A phenylalanine in a loop, flanked by two lysines on one side and two acidic residues on the other, marked the site for this antibody Fv. The target was human ferredoxin-fold anticodon-binding domain-containing protein 1 (FDXACB1).

Target sequence: LYPPCYVHDVSFWIDQKKGFDELEFHTVARAVSQDTIISIQFLSRFQHPKTQQVSLCYRLTYQTCDKALTQQQVASMQSQFRKEIQQHLYVIPR

Starting design: VH: QVQLVQSGAEVKKPGATVKISCKVSGYTFDDYEMHWVQQAPGKGLEWMGRVDPQDGNTKYDPKFQGRVTITADTSTDTAYMELSSLRSEDTAVYYCARDYYPDISYYRYFDYWGQGTLVTVSS VL: DIVMTQSPDSLAVSLGERATINCKSSQSVLYHADNKNYLAWYQQKPGQPPKLLIYYASTRESGVPDRFSGSGSGTDFTLTISSLQAEDVAVYYCQQYRGHPTFGQGTKLEQL

The two are predicted to dock like this:
């Protein structure tokens, strides 16, 4: 048997002048979660019709191969990840 | 007509500092990021870093982090690259290069390049 | 870092013949948010800066002859010159820009 997995989406506004570094986004995810995030899937791009701001949405899958994660541990990792991308990637989490 | 004109060749001793200029014309300097690329003799191209002239924001390749400083002076439409603690392996041609018009990506490709500046580091 | 490896290191092609240069990346250069391969090709002649030929793997830059074409996706890319001209003798570089830019080692194209 394998441990349960948890799926959380993250969406955020990007700074279109600076641009969004997708590879660094993956690096931050692995670092914050100590490789517990095993999958990152791009879901959608949205452009706000009035402001022209662009947001991106990614799906994160949390799982380990050798120990059970709790919902609380995953929520903590997700919260920290949202902070880290804001600090490192010129994004504003939604 | 877009032009990027770099300062002339330099000869330096190990441990010295070099500062290369890149003066632009034919476009609005503040609207595009400026990058610097190293090409050692007989070698390929290596990205060093970039600056956003609007706010001075920079990003450097880890290989050069701590030794390179890239700046922009919007009053003279000139970018600068300063490389300190020079070593013999820093002997190279250095290019400034403008990125292509911004899209959603952080990194880009380079549509206009300066003519290059040869820096020779020898004892 | 994403390592870019070109092959061959050099090739000689007769005028009017096809030249093919390959570029392989150590990881995908597909930028998922716009579904484009972030791969560019440059031509560099002696004593000159690189000149942009192709971006997004297959889009020709303005003013580049249509004998130059790019193809591929993910990690494997190809620059093709359909009918070599004398002025095409140069070194060709691939470059990825999904992460901080890295270049292939270059491919020297000579006239046979």
């Amino acid at each position: 048997l394998y441990p349960p997995c948890y799926v959380h989406d993250v969406s955020f506004w990007i700074d279109q002048k600076k641009g969004f570094d997708e590879l660094e986004f993956h690096t931050v995810a692995r670092a914050v979660s100590q490789d517990t995030i095993i999958s990152i899937q791009f879901l959608s791009r949205f452009q706000h019709p009035k402001t022209q701001q662009v947001s991106l949405c990614y799906r994160l899958t949390y799982q380990t191969c050798d120990k059970a994660l709790t919902q609380q541990q995953v929520a903590s990792m997700q919260s920290q990840f949202r902070k880290e991308i804001q600090q490192h990637l010129y994004v504003i989490p939604r | 007509q877009v032009q990027l004109v770099q300062s002339g060749a330099e000869v330096k001793k190990p441990g010295a500092t070099v500062k290369i200029s890149c003066k632009v014309s034919g476009y609005t300097f503040d609207d595009y990021e400026m990058h610097w690329v190293q090409q050692a003799p007989g070698k390929g191209l290596e990205w060093m870093g970039r600056v956003d002239p609007q706010d001075g924001n920079t990003k450097y390749d880890p290989k050069f982090q701590g030794r390179v400083t890239i700046t922009a002076d919007t009053s003279t439409d000139t970018a600068y690259m300063e490389l300190s603690s020079l070593r013999s392996e820093d002997t190279a041609v250095y290019y400034c290069a403008r990125d292509y018009y911004p899209d959603i990506s952080y990194y880009r490709y380079f549509d206009y390049w300066g003519q290059g500046t040869l820096v020779t580091v020898s004892s | 870092d994403i390592v870019m490896t070109q092959s061959p290191d050099s090739l000689a092609v007769s005028l009017g013949e096809r030249a093919t240069i390959n570029c392989k990346s150590s990881q995908s250069v597909l930028y998922h948010a716009d579904n484009k391969n972030y791969l560019a090709w440059y031509q560099q002649k002696p004593g000159q800066p690189p000149k942009l030929l192709i971006y997004y793997a297959s889009t020709r830059e303005s003013g580049v002859p249509d004998r130059f074409s790019g193809s591929g996706s993910g990690t494997d890319f190809t620059l093709t010159i359909s009918s070599l001209q004398a002025e095409d003798v140069a070194v060709y570089y691939c470059q990825q820009y999904r992460g901080h830019p890295t270049f292939g080692q270059g491919t020297k194209l000579e006239q046979l």

All structures and binding effects described here were computed, not measured. Antibody residues carry HC (heavy chain) or LC (light chain) and are numbered sequentially along each chain; unprefixed residues belong to the target. Each variant was made from the template, the best design up to that point.

The first variant, HC I104E/Y107F, was predicted to bind more weakly than the starting design. In CDR-H3, HC I104 had rested against I14 and R45 and formed a backbone hydrogen bond with F20, while HC Y107 lay against D21. The variant could not be placed reliably on the target. A charge beside nonpolar I14 may have been costly, but the two mutations were not tested apart.

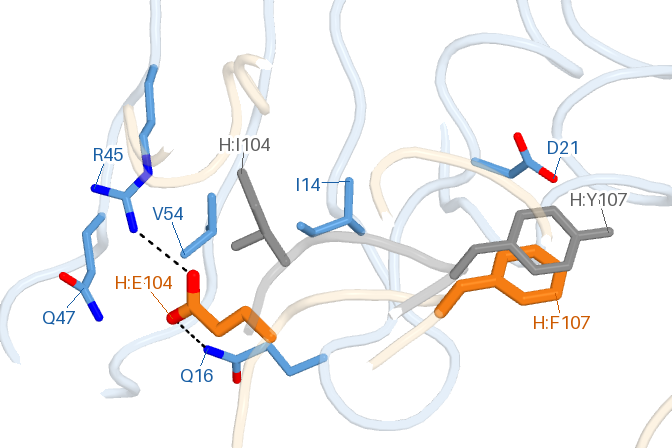
HC I104E/Y107F, with old side chains in gray, new ones in orange, and target residues including I14, D21 and R45 in blue. Throughout, dashed lines are the polar contacts of just the one model drawn; some don't hold up in repeat predictions, and the text doesn't count them.

HC D52E/D103R was also expected to hurt. HC D52 in CDR-H2 had formed salt bridges with K17 and K18, whereas HC D103 in CDR-H3 only grazed Q16. No dependable binding geometry emerged. Lengthening the first acid could have misaligned its salt bridges, and arginine could have been repelled by the site's basic residues.

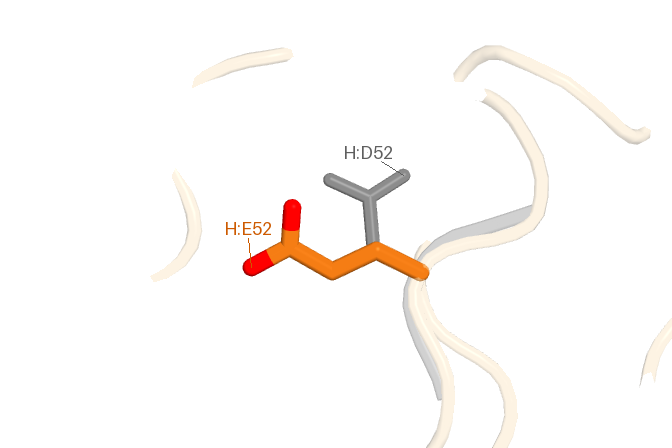
HC D52E, with the old binder overlaid on the new pose and no target residue near enough to draw.

Combining HC Y107W with LC R98Y made the antibody far more likely to bind, by the model. The tryptophan hydrogen-bonded to D21, where tyrosine had only made packing contact. In CDR-L3, LC Y98 replaced a salt bridge to E22 with a hydrogen bond and lay against E22 as well as L23. HC R108 also gained a hydrogen bond to the K18 backbone. Aromatic hydrogen-bond donors seemed to suit this acidic patch, although neither mutation could be credited alone. Both entered the template.

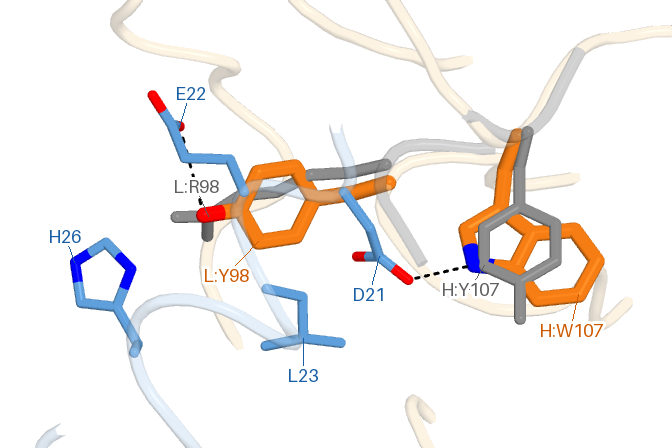
HC Y107W and LC R98Y beside D21, E22, L23 and H26.

With LC Y31H, predicted binding became much weaker. This CDR-L1 tyrosine had hydrogen-bonded to the F20 backbone and leaned on E22, and its replacement left the complex poorly defined. The shorter histidine probably could not reach as far as the tyrosine hydroxyl.

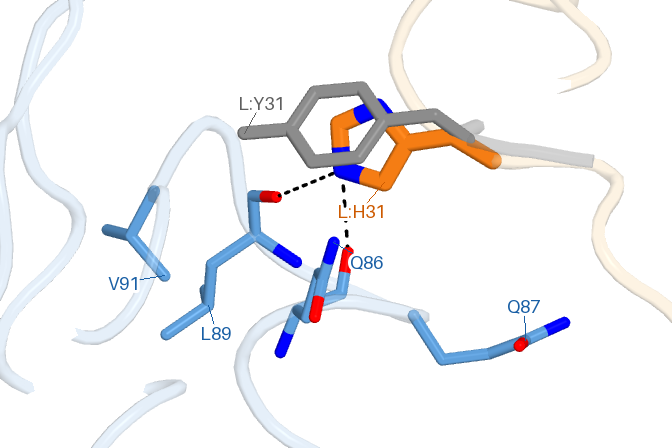
LC Y31H with Q86, Q87, L89 and V91, the old binder overlaid on the new pose.

HC Y106R was expected to hurt badly. The CDR-H3 tyrosine had covered the loop from G19 to D21, pairing its backbone with that of F20. The arginine variant had no convincing placement, perhaps because a flexible, positive side chain was a poor substitute for a flat ring near two lysines.

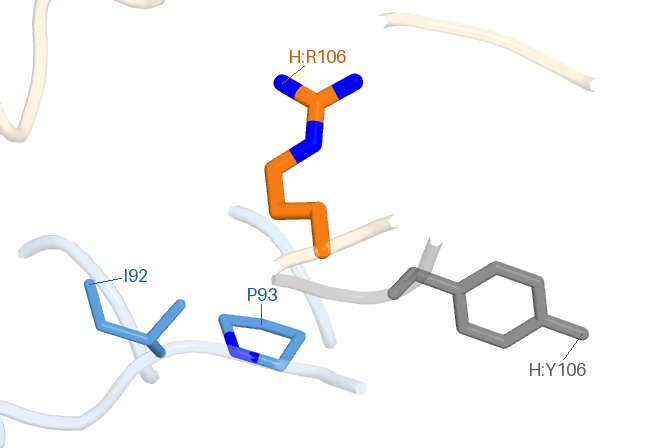
HC Y106R with I92 and P93, the old binder overlaid on the new pose.

The model rated HC Q54L far less likely to bind. The CDR-H2 glutamine had only brushed K17, yet with leucine the antibody's position became uncertain. Such a faint contact did not explain so large a loss.

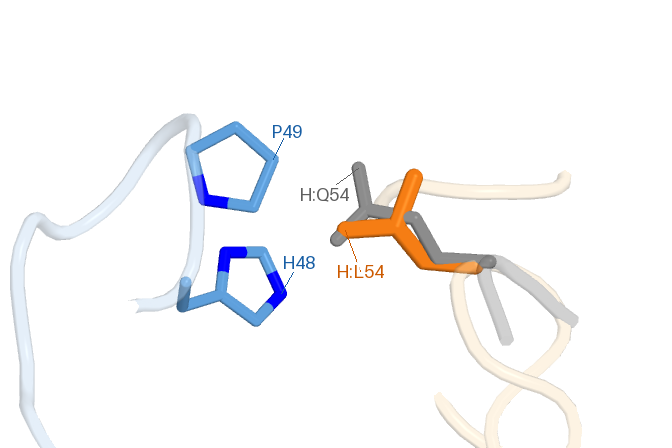
HC Q54L with H48 and P49, the old binder overlaid on the new pose.

At the same position, HC Q54E was predicted to bind more tightly. Glutamate, close to glutamine in size, turned the marginal contact with K17 into a salt bridge. The order of glutamate, then glutamine, then leucine suggested that this lysine-facing position preferred polarity, and negative charge most of all. The mutation was carried forward.

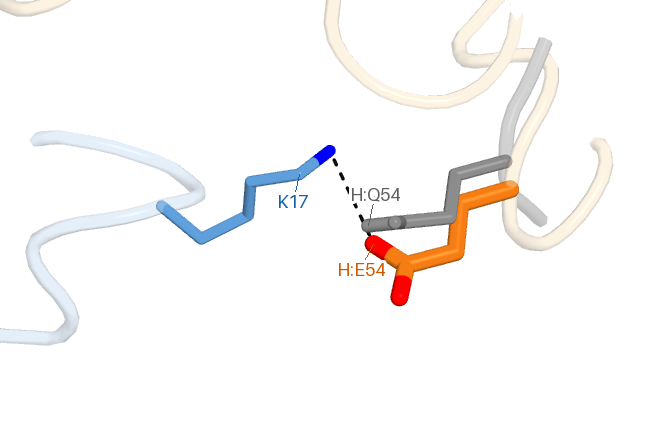
HC Q54E beside K17.

HC E33M/Y101Q was expected to help. Neither original residue, in CDR-H1 and CDR-H3 respectively, had touched the target consistently. Now HC M33 lay against K18 and HC Q101 against K17, and HC N57 also met K18. Lysine has a hydrocarbon stem below its charged tip, so this packing plausibly complemented the salt bridges. The pair joined the template, their separate contributions unknown.

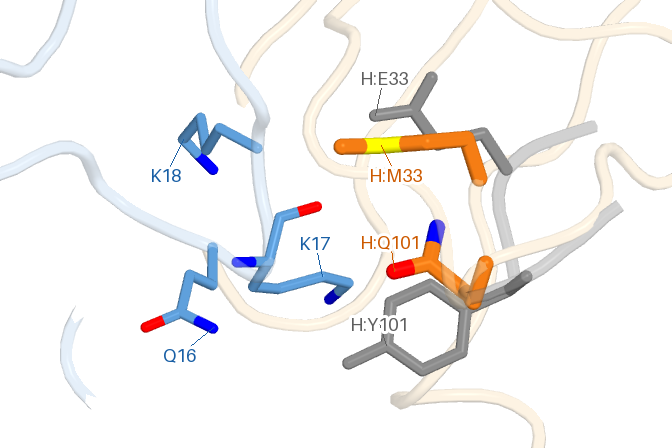
HC E33M/Y101Q with Q16, K17 and K18.

LC A33S, in CDR-L1, was predicted to weaken binding sharply. Serine preserved alanine's backbone hydrogen bond to E22 and its contacts with F42 and L56. However, LC H32 and LC Y98 lost their packing against E22, while new contacts formed with K17, K18 and F20. One possible cost was a hydroxyl pressed against two nonpolar side chains.

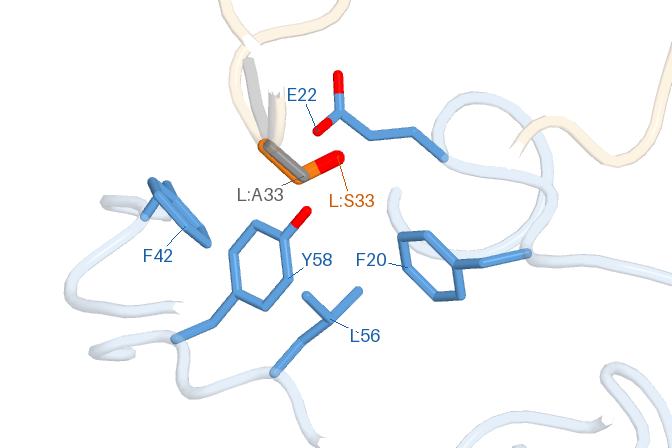
LC A33S among F20, E22, F42, L56 and Y58.

HC W107K left the antibody much less likely to bind, by the model. Lysine might have paired with D21, but it turned toward Q16 and K17 and hydrogen-bonded to the Q16 backbone. The tryptophan's bond to D21 disappeared, and HC I104 lost both its I14 contact and its backbone bond with F20. A new salt bridge from HC K59 to D21 apparently could not offset this disturbance of CDR-H3.

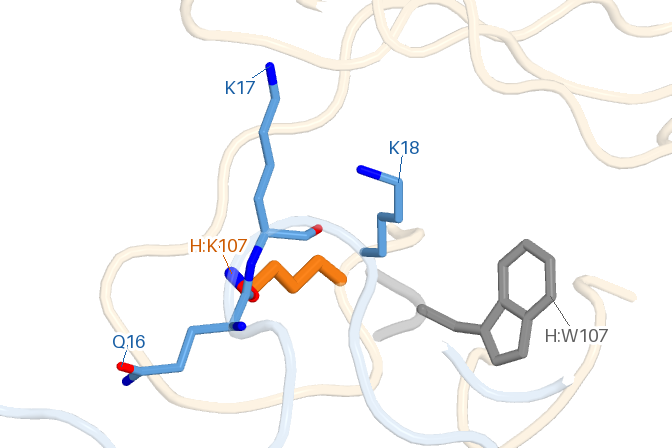
HC W107K with Q16, K17 and K18, the old binder overlaid on the new pose.

LC A33I was expected to hurt considerably. Isoleucine reached F20 in addition to F42 and L56, but gave up the backbone hydrogen bond to E22. Its branched bulk may have fitted awkwardly; extra nonpolar contact alone was not enough.

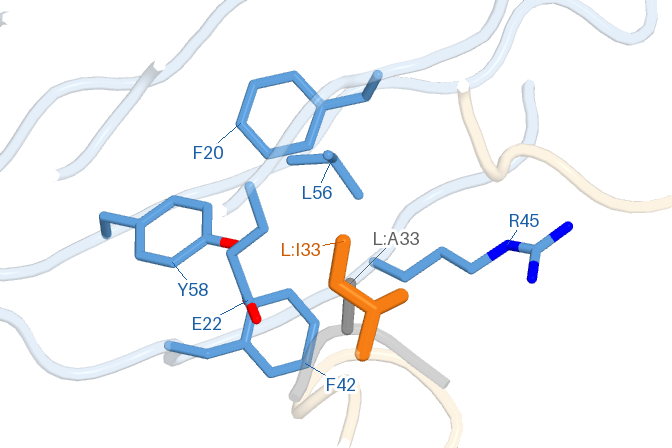
LC A33I with F20, E22, F42, R45 and L56.

For LC A33P, the prediction was tighter binding. Proline likewise touched F20, F42 and L56, and its backbone hydrogen-bonded to R45 in place of E22. LC Y31 gained packing with F20 and LC H32 with F42, although HC D52 lost its salt bridge to K17. Since proline and isoleucine both gave up the E22 bond, that loss alone was unlikely to explain the isoleucine result. The position seemed to favor a compact, nonpolar residue, and proline became part of the template.

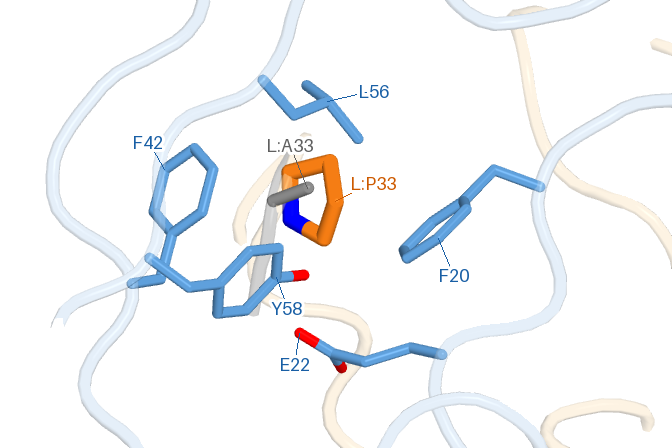
LC A33P among F20, E22, F42, L56 and Y58.

HC Y106L was predicted to bind more weakly. Leucine retained the backbone bond with F20 and the D21 contact but no longer covered G19 or F20, and a salt bridge between HC D103 and R45 was lost. A smaller aliphatic side chain apparently could not replace the broad face of the ring.

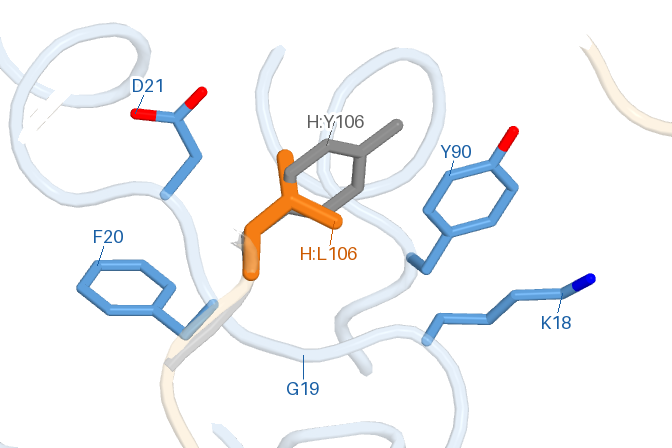
HC Y106L with K18, G19, F20, D21 and Y90.

Together, HC Y106H and LC P33S were expected to hurt greatly. Histidine stayed against F20 and D21, touched Y90 and bonded to the K18 backbone, but left G19. Serine traded proline's R45 bond for one to E22 and lost contact with F20. A hydrogen bond from LC H32 to E22 and the HC D103 salt bridge also vanished. Serine had fared poorly here before, but this variant could not apportion the loss.

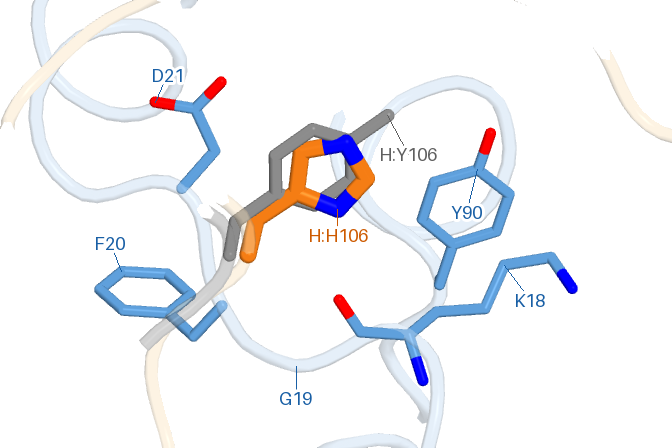
HC Y106H with K18, G19, F20, D21 and Y90.

LC H32V was less likely to bind, by the model. Valine kept this CDR-L1 position's backbone bond to E22 and its packing with E22 and F42, but could not supply histidine's side-chain hydrogen bond to E22. Nearby, LC Y31 lost packing with F20 and LC P33 with F42, suggesting that histidine also helped seat the loop.

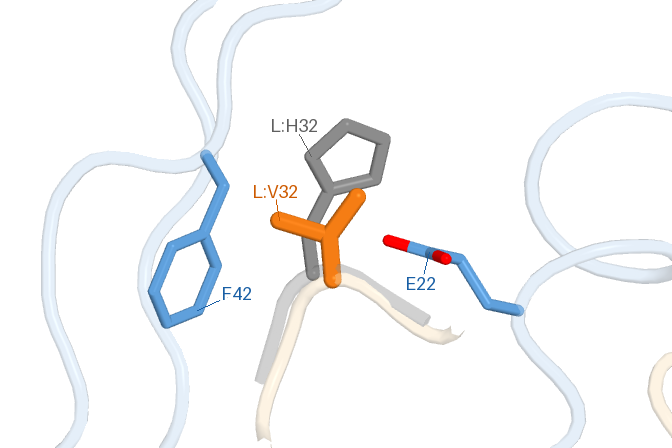
LC H32V beside E22 and F42.

The best design overall carried HC E33M/Q54E/Y101Q/Y107W and LC A33P/R98Y. It was predicted to bind far more tightly than the starting design, with a confidently modelled interface.

Final design: VH: QVQLVQSGAEVKKPGATVKISCKVSGYTFDDYMMHWVQQAPGKGLEWMGRVDPEDGNTKYDPKFQGRVTITADTSTDTAYMELSSLRSEDTAVYYCARDYQPDISYWRYFDYWGQGTLVTVSS VL: DIVMTQSPDSLAVSLGERATINCKSSQSVLYHPDNKNYLAWYQQKPGQPPKLLIYYASTRESGVPDRFSGSGSGTDFTLTISSLQAEDVAVYYCQQYYGHPTFGQGTKLEQL

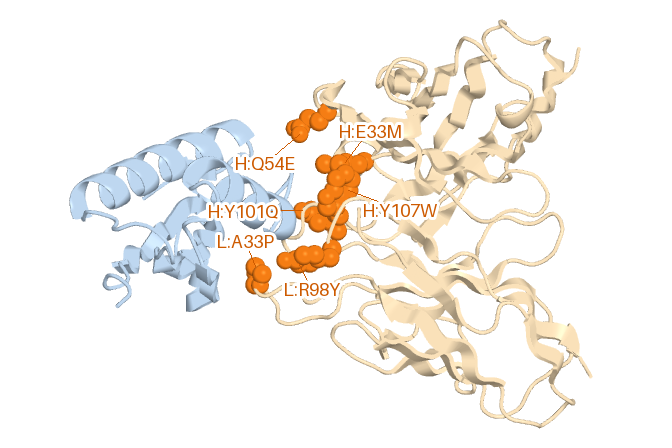
The whole final complex, with the target in pale blue, the binder in pale orange and side chains that differ from the start as orange spheres.

The predictions favored a binder that held the F20 loop with both chains. Nonpolar HC I104 and aromatic HC Y106 paired their backbones with F20, and LC Y31 added a side-chain hydrogen bond. Around K17 and K18, the preferred set was acidic HC D52, HC E54 and HC D55, with HC R108 bonding to the target backbone and HC M33 and HC Q101 favored as a pair. HC D103 supplied another acid opposite R45. Around D21 and E22, the predictions favored rings able to donate hydrogen bonds: HC W107, LC H32 and LC Y98. The patch formed by F20, F42 and L56 was best matched by compact LC P33.

The predictions argued against serine or isoleucine at LC 33, leucine at HC 54, lysine at HC 107, valine at LC 32, and the tested replacements of the tyrosines at HC 106 and LC 31.